# Antibody Fv mutants against an S1 motif domain-containing protein

Target, an S1 motif domain-containing protein from Actinomycetes: MAALPVGAPIAGEVIGRQPFGVFIRIDGAPDAVGLAEVTTMPREGELPPMGARITGTVVSHAEHNHQVRVRLANRRP

Starting Fv and first reference, numbered sequentially along each chain: VH: QVQLQESGPGLVKPSQTLSLTCSFSGFSLSTPGNFVGWIRQPSGKGLEWLAHIDWNDDKSYNPSLKSRLTISKDTSKNQVSLKITSVTAADTAVYFCARQLSKTGSFVSWGQGTLVTVSS VL: DIQMTQSTSSLSASVGDRVTITCRASQSIGTTLNWYQQKPGKAVKLLIYWASSLQSGVPSRFSGSGSGTDYTLTISSLQQEDFATYFCQQIFLSPTTFGQGTKLEIK

Structure prediction before any mutation:
């Protein structure tokens, strides 16, 4: 089955952190790595910390879940 | 076509401030998702990331050098500047500026680099 | 900081050879690794991002693979213009860090 179609809800954990965004280990998709770009986040506030639990939606999908871009829900980690 | 070009002083004496300018075209720092960063390479050595700045004027610095670095931008001129204070011979390197994209984290376009030598 | 190690600093090869360059991270980086090509006096060129995705405009003879801590760049049939220094970079944690480089020389 195609995992993580565009628009699908996701939950996960922040496992990598950069000024341009955070990398997410997505629940139920252990072989995928998500990127939540800073462009999809509120301007104010800090990026979610390492280890934070997040929810969001899939924005784009490449290379069979190898690269998944997500938009975080508008909430704190 | 994206192009970036570094300009700098060539030679700087120890303890002075090194000032570098990156002039670029083909993209704008007003567009969300674009960063401009500085990377340096001492002769015969690896690359070291120094700093970057984004479209919101948010700045990030390599912690090992942070106390000596200042990055700034002039969006209307398509320029980004880097200052390094209190230079020593260890700051002798080729300095590159590069466009980084938030969607991949990659430095997708680089300048040709400018050599800065710190010497008496 | 995450240290990136390219254990081979220099590698000799001939046009037409298959070449493999390796890179090891000091911790797992989740395939968030890029490869760059550097020639003297020229702008550095992005080849591969996220371990295996080919950057637009890069010849298909370049490919990348790996996961966890171990990554490779492969040139399937070396061309004259491929003699250069190749760097890996992790983008998993700030500060982003680079390998020391592998110089590919004519045999």
């Amino acid at each position: 089955m195609a995992a993580l179609p565009v628009g699908a809800p996701i939950a996960g954990e922040v496992i990598g952190r950069q000024p341009f965004g955070v990398f997410i280990r997505i629940d139920g998709a252990p072989d995928a790595v998500g990127l939540a770009e800073v462009t999809t986040m509120p301007r104010e506030g800090e990026l979610p910390p390492m280890g934070a639990r997040i929810t969001g939606t899939v924005v784009s999908h490449a290379e069979h879940n190898h690269q998944v871009r997500v938009r975080l829900a508008n909430r704190r980690p | 076509q994206v192009q970036l070009q570094e300009s700098g002083p060539g030679l700087v004496k120890p303890s002075q401030t090194l000032s570098l300018t990156c002039s670029f075209s083909g993209f704008s720092l007003s567009t969300p998702g674009n960063f401009v960063g500085w990377i340096r390479q001492p002769s015969g050595k690896g690359l070291e990331w120094l700093a970057h700045i984004d479209w919101n004027d948010d700045k990030s610095y390599n912690p090992s050098l942070k106390s000596r670095l200042t990055i700034s931008k002039d969006t209307s001129k398509n320029q980004v500047s880097l200052k390094i204070t209190s230079v020593t011979a260890a700051d002798t390197a080729v300095y590159f500026c590069a466009r980084q994209l938030s969607k991949t984290g990659s430095f997708v376009s680089w300048g040709q680099g400018t050599l800065v030598t710190v010497s008496s | 900081d995450i240290q990136m190690t390219q254990s081979t600093s220099s590698l000799s090869a001939s046009v037409g050879d298959r070449v493999t360059i390796t890179c090891r991270a000091s911790q797992s980086i989740g395939t968030t690794l890029n490869w760059y090509q550097q020639k003297p006096g020229k702008a550095v060129k992005l080849l591969i991002y996220w371990a295996s995705s080919l950057q637009s405009g890069v010849p298909s003879r370049f490919s990348g693979s790996g996961s966890g801590t171990d990554y490779t760049l492969t040139i399937s049939s070396l061309q004259q213009e491929d003699f250069a220094t190749y760097f890996c970079q992790q983008i998993f944690l700030s500060p982003t860090t680079f390998g020391q480089g592998t110089k590919l020389e004519i045999k």

Binding outcomes were computed from structures that were themselves predicted, and nothing was measured.

Mutant 1. Light T32L+W50I+S53Q+S94L replaced residues that touched target F23 (T32), lay against target F23, L35 and Q67 (W50), and hydrogen-bonded to target Q67 (S53) and the target R17 backbone (S94). With these changes introduced, predicted affinity fell sharply. The Fv could not be placed reliably, so no single change could be blamed.

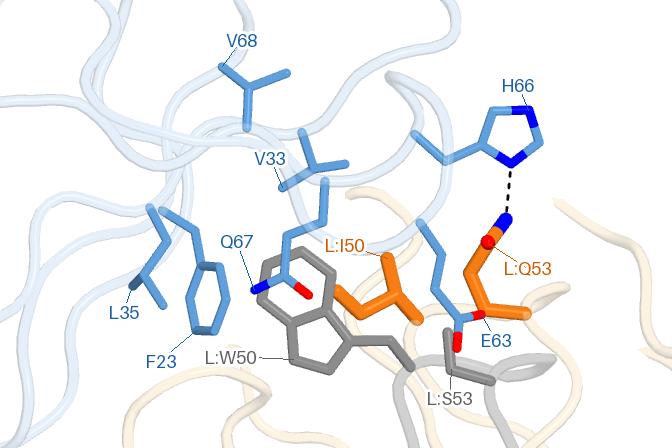
Light W50I and S53Q near target F23, L35 and Q67, with old side chains gray, new ones orange and target residues blue. Only one of the repeated predictions is pictured each time, with dashes for its possible hydrogen bonds; the description keeps to bonds found in a majority of the models.

Mutant 2. Heavy N56Q lengthened a CDR-H2 amide that rested against target R43. The mutant was predicted to perform like the reference and was not kept. Q56 added a backbone hydrogen bond to R43, and heavy D58 formed a salt bridge with it, but the cost of shedding water may have offset both.

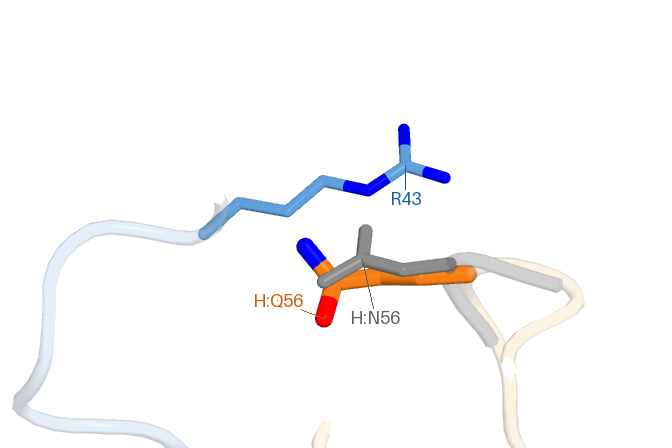
Heavy N56Q beside target R43.

Mutant 3. Heavy P32G removed a CDR-H1 proline that grazed target T39. Against the reference, it gave a poorer predicted binder. Glycine also grazed T39, but heavy K103 lost its backbone hydrogen bond to target E37. The rigid proline may have helped organize the neighbouring loops.

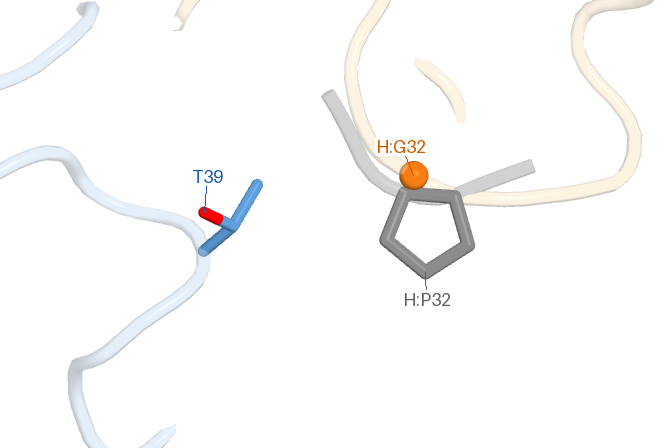
Heavy P32G near target T39.

Mutant 4. Heavy G105F replaced a CDR-H3 glycine in marginal contact with target F20. The probable result was a large loss in predicted affinity. No dependable binding mode emerged, suggesting that this position lacked room for a ring or needed glycine's backbone freedom.

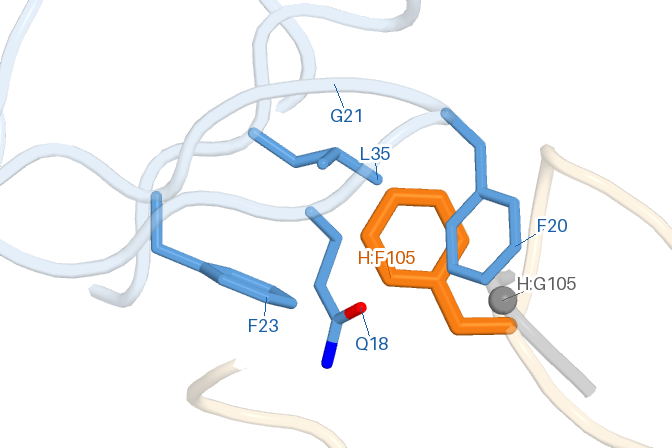
Heavy G105F with target Q18, F20, F23 and L35.

Mutant 5. Light S94V altered a CDR-L3 serine whose backbone hydrogen-bonded to that of target R17. With valine introduced, modelled affinity fell. V94 lay against target Q18 and P19 but lost the bond, perhaps because its β-branched side chain displaced the loop from the target strand.

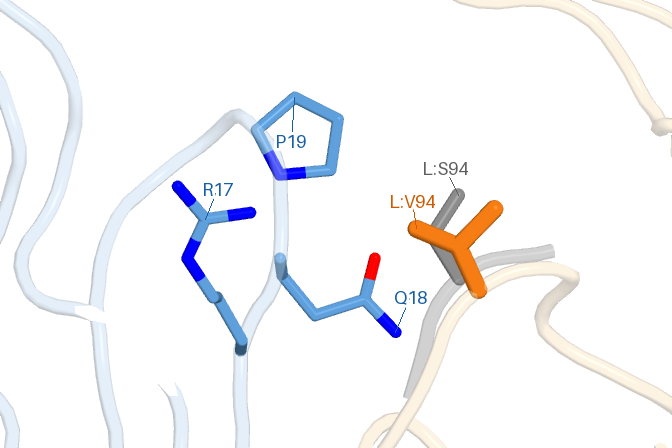
Light S94V beside target R17, Q18 and P19.

Mutant 6. Heavy P32S+F35L was combined with light I91F+F92L. Heavy P32 had grazed target T39, and heavy F35 had contacted target F20. Light I91 had touched target F20 and F23, and light F92 target I15 and G16, with backbone hydrogen bonds to target Q18 and R17, respectively. The mutant was predicted to underperform the reference. Both bonds survived, but heavy L35 and light F91 largely released F20, and hydrogen bonds to target R17, Q67 and R69 disappeared elsewhere. Any of these losses could have contributed.

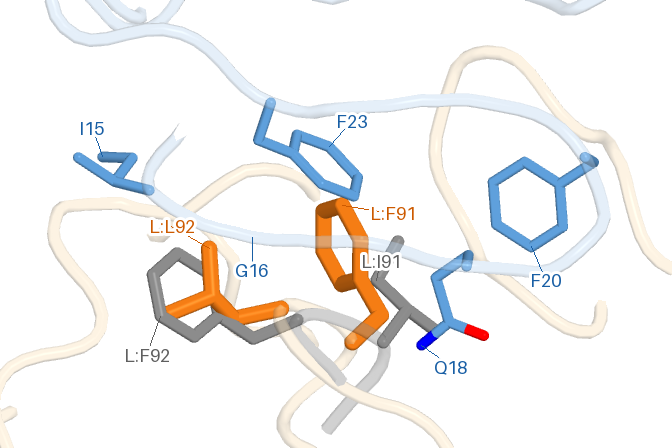
Light I91F and F92L with target I15, Q18, F20 and F23.

Mutant 7. Light S52P changed a CDR-L2 residue with no persistent target contact. Relative to the reference, predicted binding was essentially unchanged, and serine was retained. Proline only brushed target Q67, probably too lightly to matter.

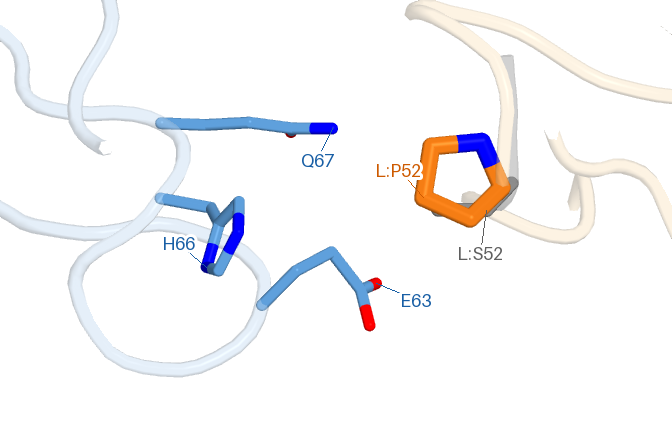
Light S52P near target E63, H66 and Q67.

Mutant 8. Light L93I replaced a CDR-L3 leucine that touched target G16 and M50 and made a backbone hydrogen bond to target Q18. Predictions indicated a probable gain in affinity, and the mutant became the reference. I93 kept the bond but lost both packing contacts, while light S94 settled against Q18 and light S53 lost its bond to target Q67. Isoleucine may have suited the loop's shape, but the contacts alone did not explain the gain.

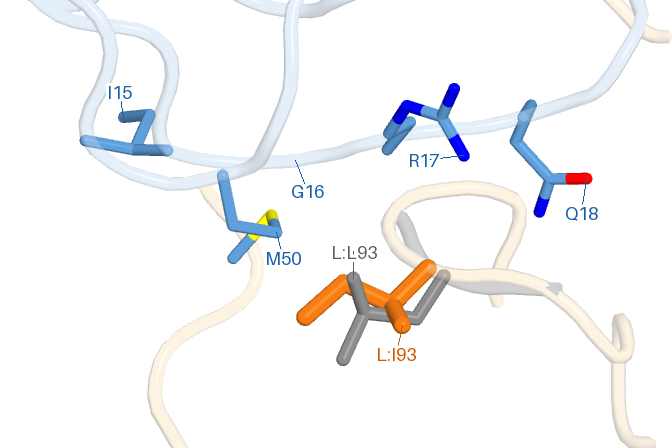
Light L93I with target G16, Q18 and M50.

Mutant 9. Heavy S102N enlarged a CDR-H3 residue hydrogen-bonded to target E37. With asparagine in place, computed affinity dropped. N102 kept that bond, added one to target T39 and touched target F20. However, backbone bonds from heavy K103 to E37 and light I93 to target Q18 were lost, as was the contact of heavy N56 with target R43. The larger residue may have shifted the whole interface.

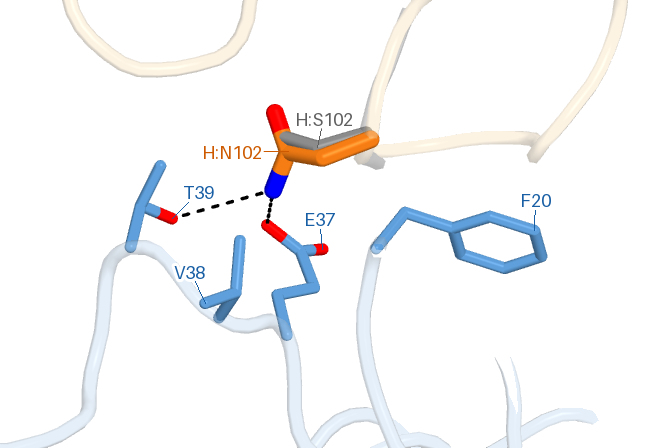
Heavy S102N with target F20, E37 and T39.

Mutant 10. Heavy F35L+H52Y+N56W+G105V replaced residues that contacted target P19 and F20 (F35), P19 (H52), R43 (N56) and, marginally, F20 (G105). In the predictions, the mutant fell far short of the reference and had no reliable placement. Losing heavy G105 was a plausible cause, given mutant 4, although the other changes could have contributed.

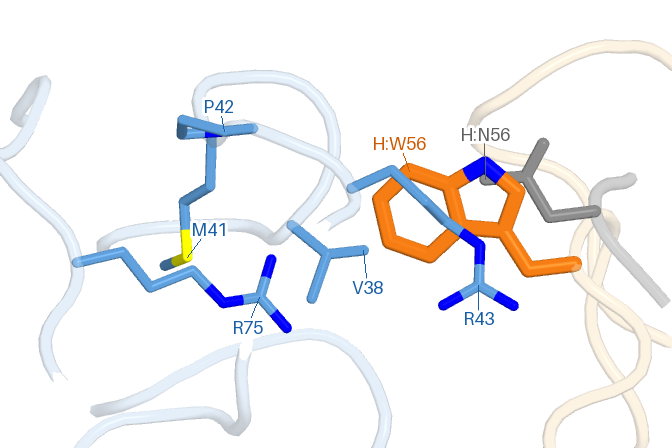
Heavy N56W with target V38, P42 and R43.

Mutant 11. Light G30H added a side chain where CDR-L1 had only grazed target V33. Against the reference, it gave a better predicted binder and was carried forward. H30 rested on target I15, and light S53 gained a hydrogen bond to target E63. The ring probably covered nonpolar surface that glycine could not reach.

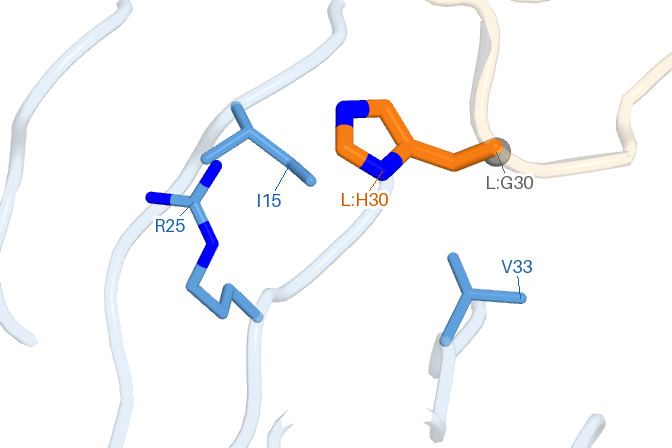
Light G30H with target I15, R25 and V33.

Mutant 12. Light Y49Q replaced a framework tyrosine that had no sustained contact with the target. It probably made no real difference to predicted affinity, and the reference stood. Q49 brushed target Q67, while hydrogen bonds from light T31 to Q67 and light S53 to target E63 vanished, suggesting that they contributed little.

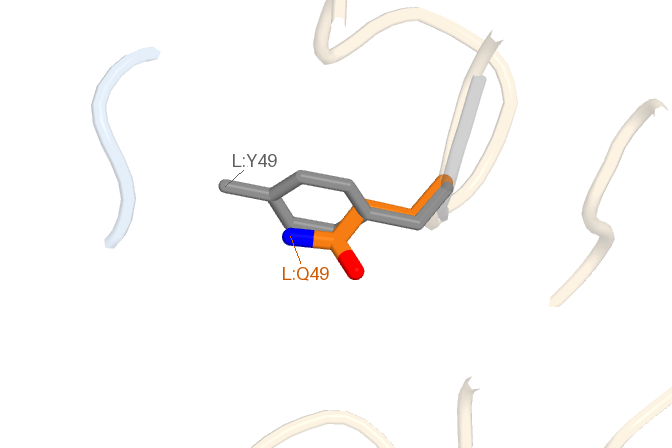
Light Y49Q, with no target residue near enough to be drawn.

Mutant 13. Heavy K103E reversed the charge of a CDR-H3 residue that made backbone hydrogen bonds to target E37 and R69. With glutamate introduced, predicted affinity held steady, and the reference was retained. Both bonds persisted, consistent with a position that worked through its main chain.

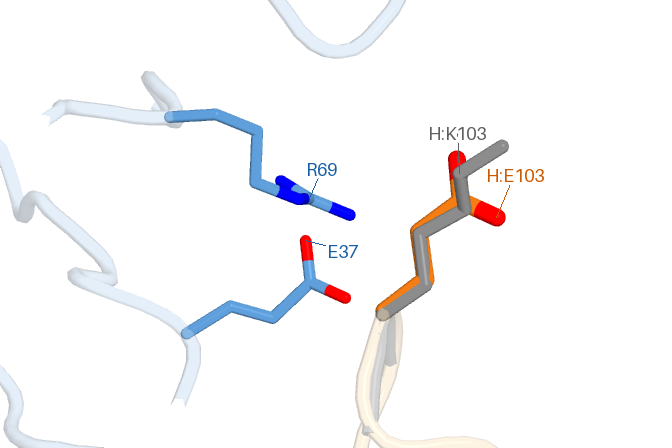
Heavy K103E with target E37 and R69.

Mutant 14. Heavy Q100L+K103E was combined with light Y49Q+F92I. Heavy Q100 had grazed target F20, heavy K103 had bonded to target E37 and R69, and light Y49 had lacked a stable partner. Light F92 had touched target I15, G16 and F23 and paired with the target R17 backbone. The mutant was predicted to outperform the reference and replaced it. L100 packed against F20, while E103 and I92 preserved the earlier contacts. Light W50 reached target V33, although light I91 left F20 and light I93 lost its bond to target Q18. Because K103E and Y49Q were each neutral alone, nonpolar cover of F20 by L100 or a better fit of I92 seemed likelier explanations, but neither was isolated.

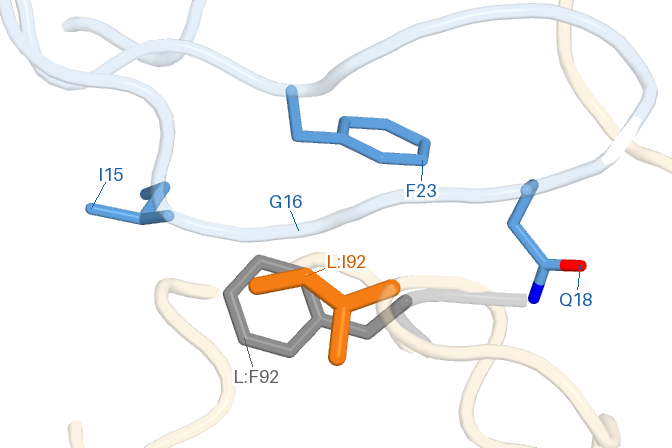
Light F92I with target I15, G16, Q18 and F23.

Mutant 15. Heavy F35Y+W55S+N56D was combined with light S94R. The heavy residues had contacted target P19 and F20 (F35), V38 and T39 (W55), and R43 (N56), while light S94 had engaged target R17 and Q18. Compared with the reference, the mutant was a poorer predicted binder. D56 formed a salt bridge with R43 and R94 kept the backbone bond to R17, but Y35 lost P19 and S55 made no lasting contact. Uncovering V38 and T39 may have outweighed the new charge pair.

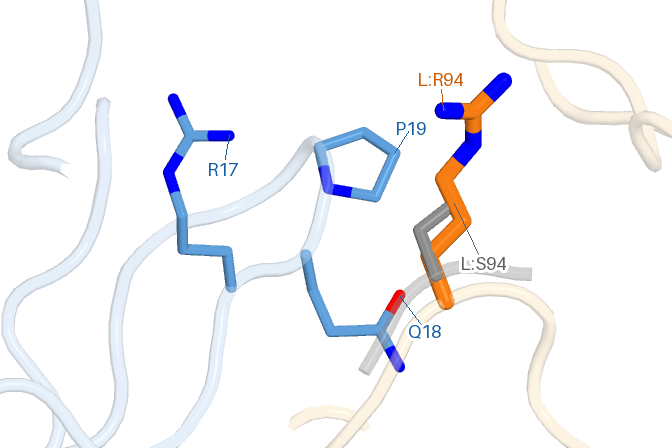
Light S94R beside target R17, Q18 and P19.

Mutant 16. Heavy H52I+N56W+S60F was combined with light S53Y. Heavy H52 and S60 had touched target P19, heavy N56 had touched target R43, and light S53 had hydrogen-bonded to target E63 and Q67. Modelling suggested no real difference in affinity, and the changes were dropped. The heavy positions kept their partners, W56 added a backbone bond to R43, and Y53 traded its hydrogen bonds for packing against Q67. These sites appeared tolerant, although opposing effects could have cancelled.

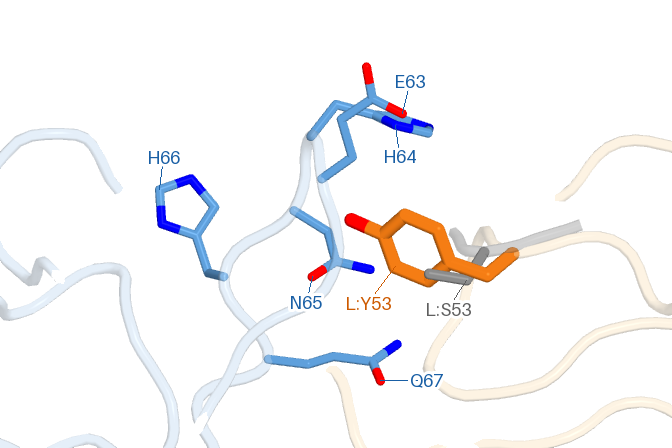
Light S53Y with target E63, H66 and Q67.

Mutant 17. Heavy D58Y replaced a CDR-H2 aspartate with no consistent target contact. Against the reference, predicted binding was about the same, and the change was not kept. Y58 only skimmed target R43 while heavy N56 lost contact with it, again suggesting that this arginine offered little to gain.

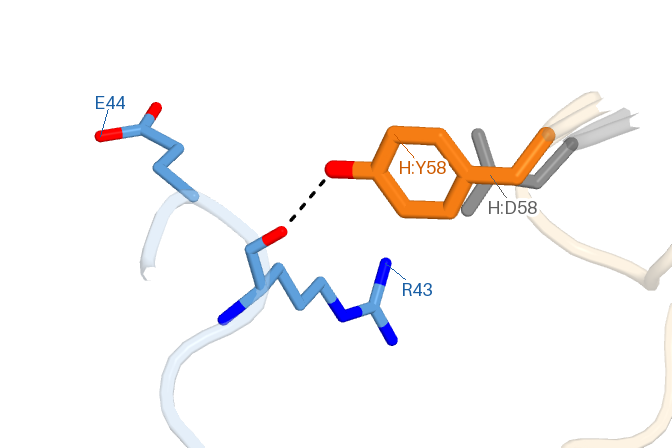
Heavy D58Y near target R43 and E44.

The best design was mutant 14, which carried heavy Q100L+K103E and light G30H+Y49Q+F92I+L93I. It was predicted to bind far better than the starting Fv, with a confidently modelled interface.

Final sequence: VH: QVQLQESGPGLVKPSQTLSLTCSFSGFSLSTPGNFVGWIRQPSGKGLEWLAHIDWNDDKSYNPSLKSRLTISKDTSKNQVSLKITSVTAADTAVYFCARLLSETGSFVSWGQGTLVTVSS VL: DIQMTQSTSSLSASVGDRVTITCRASQSIHTTLNWYQQKPGKAVKLLIQWASSLQSGVPSRFSGSGSGTDYTLTISSLQQEDFATYFCQQIIISPTTFGQGTKLEIK

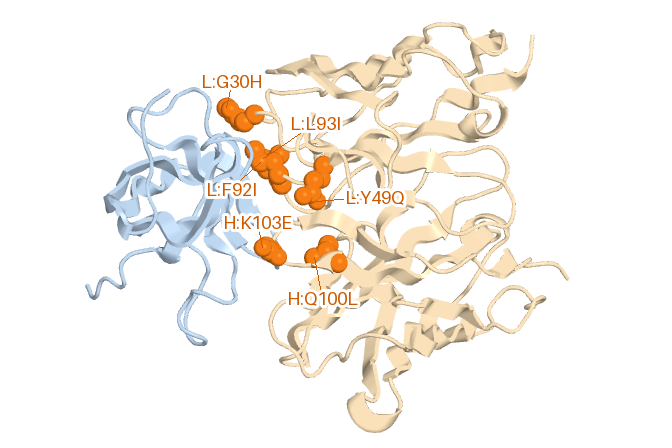
The final complex, with the target pale blue, the binder pale orange and side chains that differ from the start as orange spheres.

Overall, the predictions favored nonpolar cover of target I15, P19, F20 and F23, anchored by backbone hydrogen bonds. Aromatic heavy F35 and aliphatic heavy L100 covered F20, the ring of light H30 reached I15, and light T32, W50, I91 and I92 surrounded F23. Tryptophans spanned the flanking surfaces, with light W50 over target V33, L35, Q67 and R69, and heavy W55 over target V38 and T39. Isoleucines at light 91–93 and serine at light 94 suited backbone pairing with target R17 and Q18. Target E37 was best met by the small, polar heavy S102 and the backbone of heavy 103, which accepted either charge.

The predictions disfavored replacing heavy G105 with bulkier residues, exchanging heavy P32 for glycine, enlarging heavy S102 and placing valine at light 94. Shrinking heavy F35, heavy W55 or light W50 also fared poorly, though only ever tested alongside other changes. Additional bonds to target R43 brought no predicted benefit.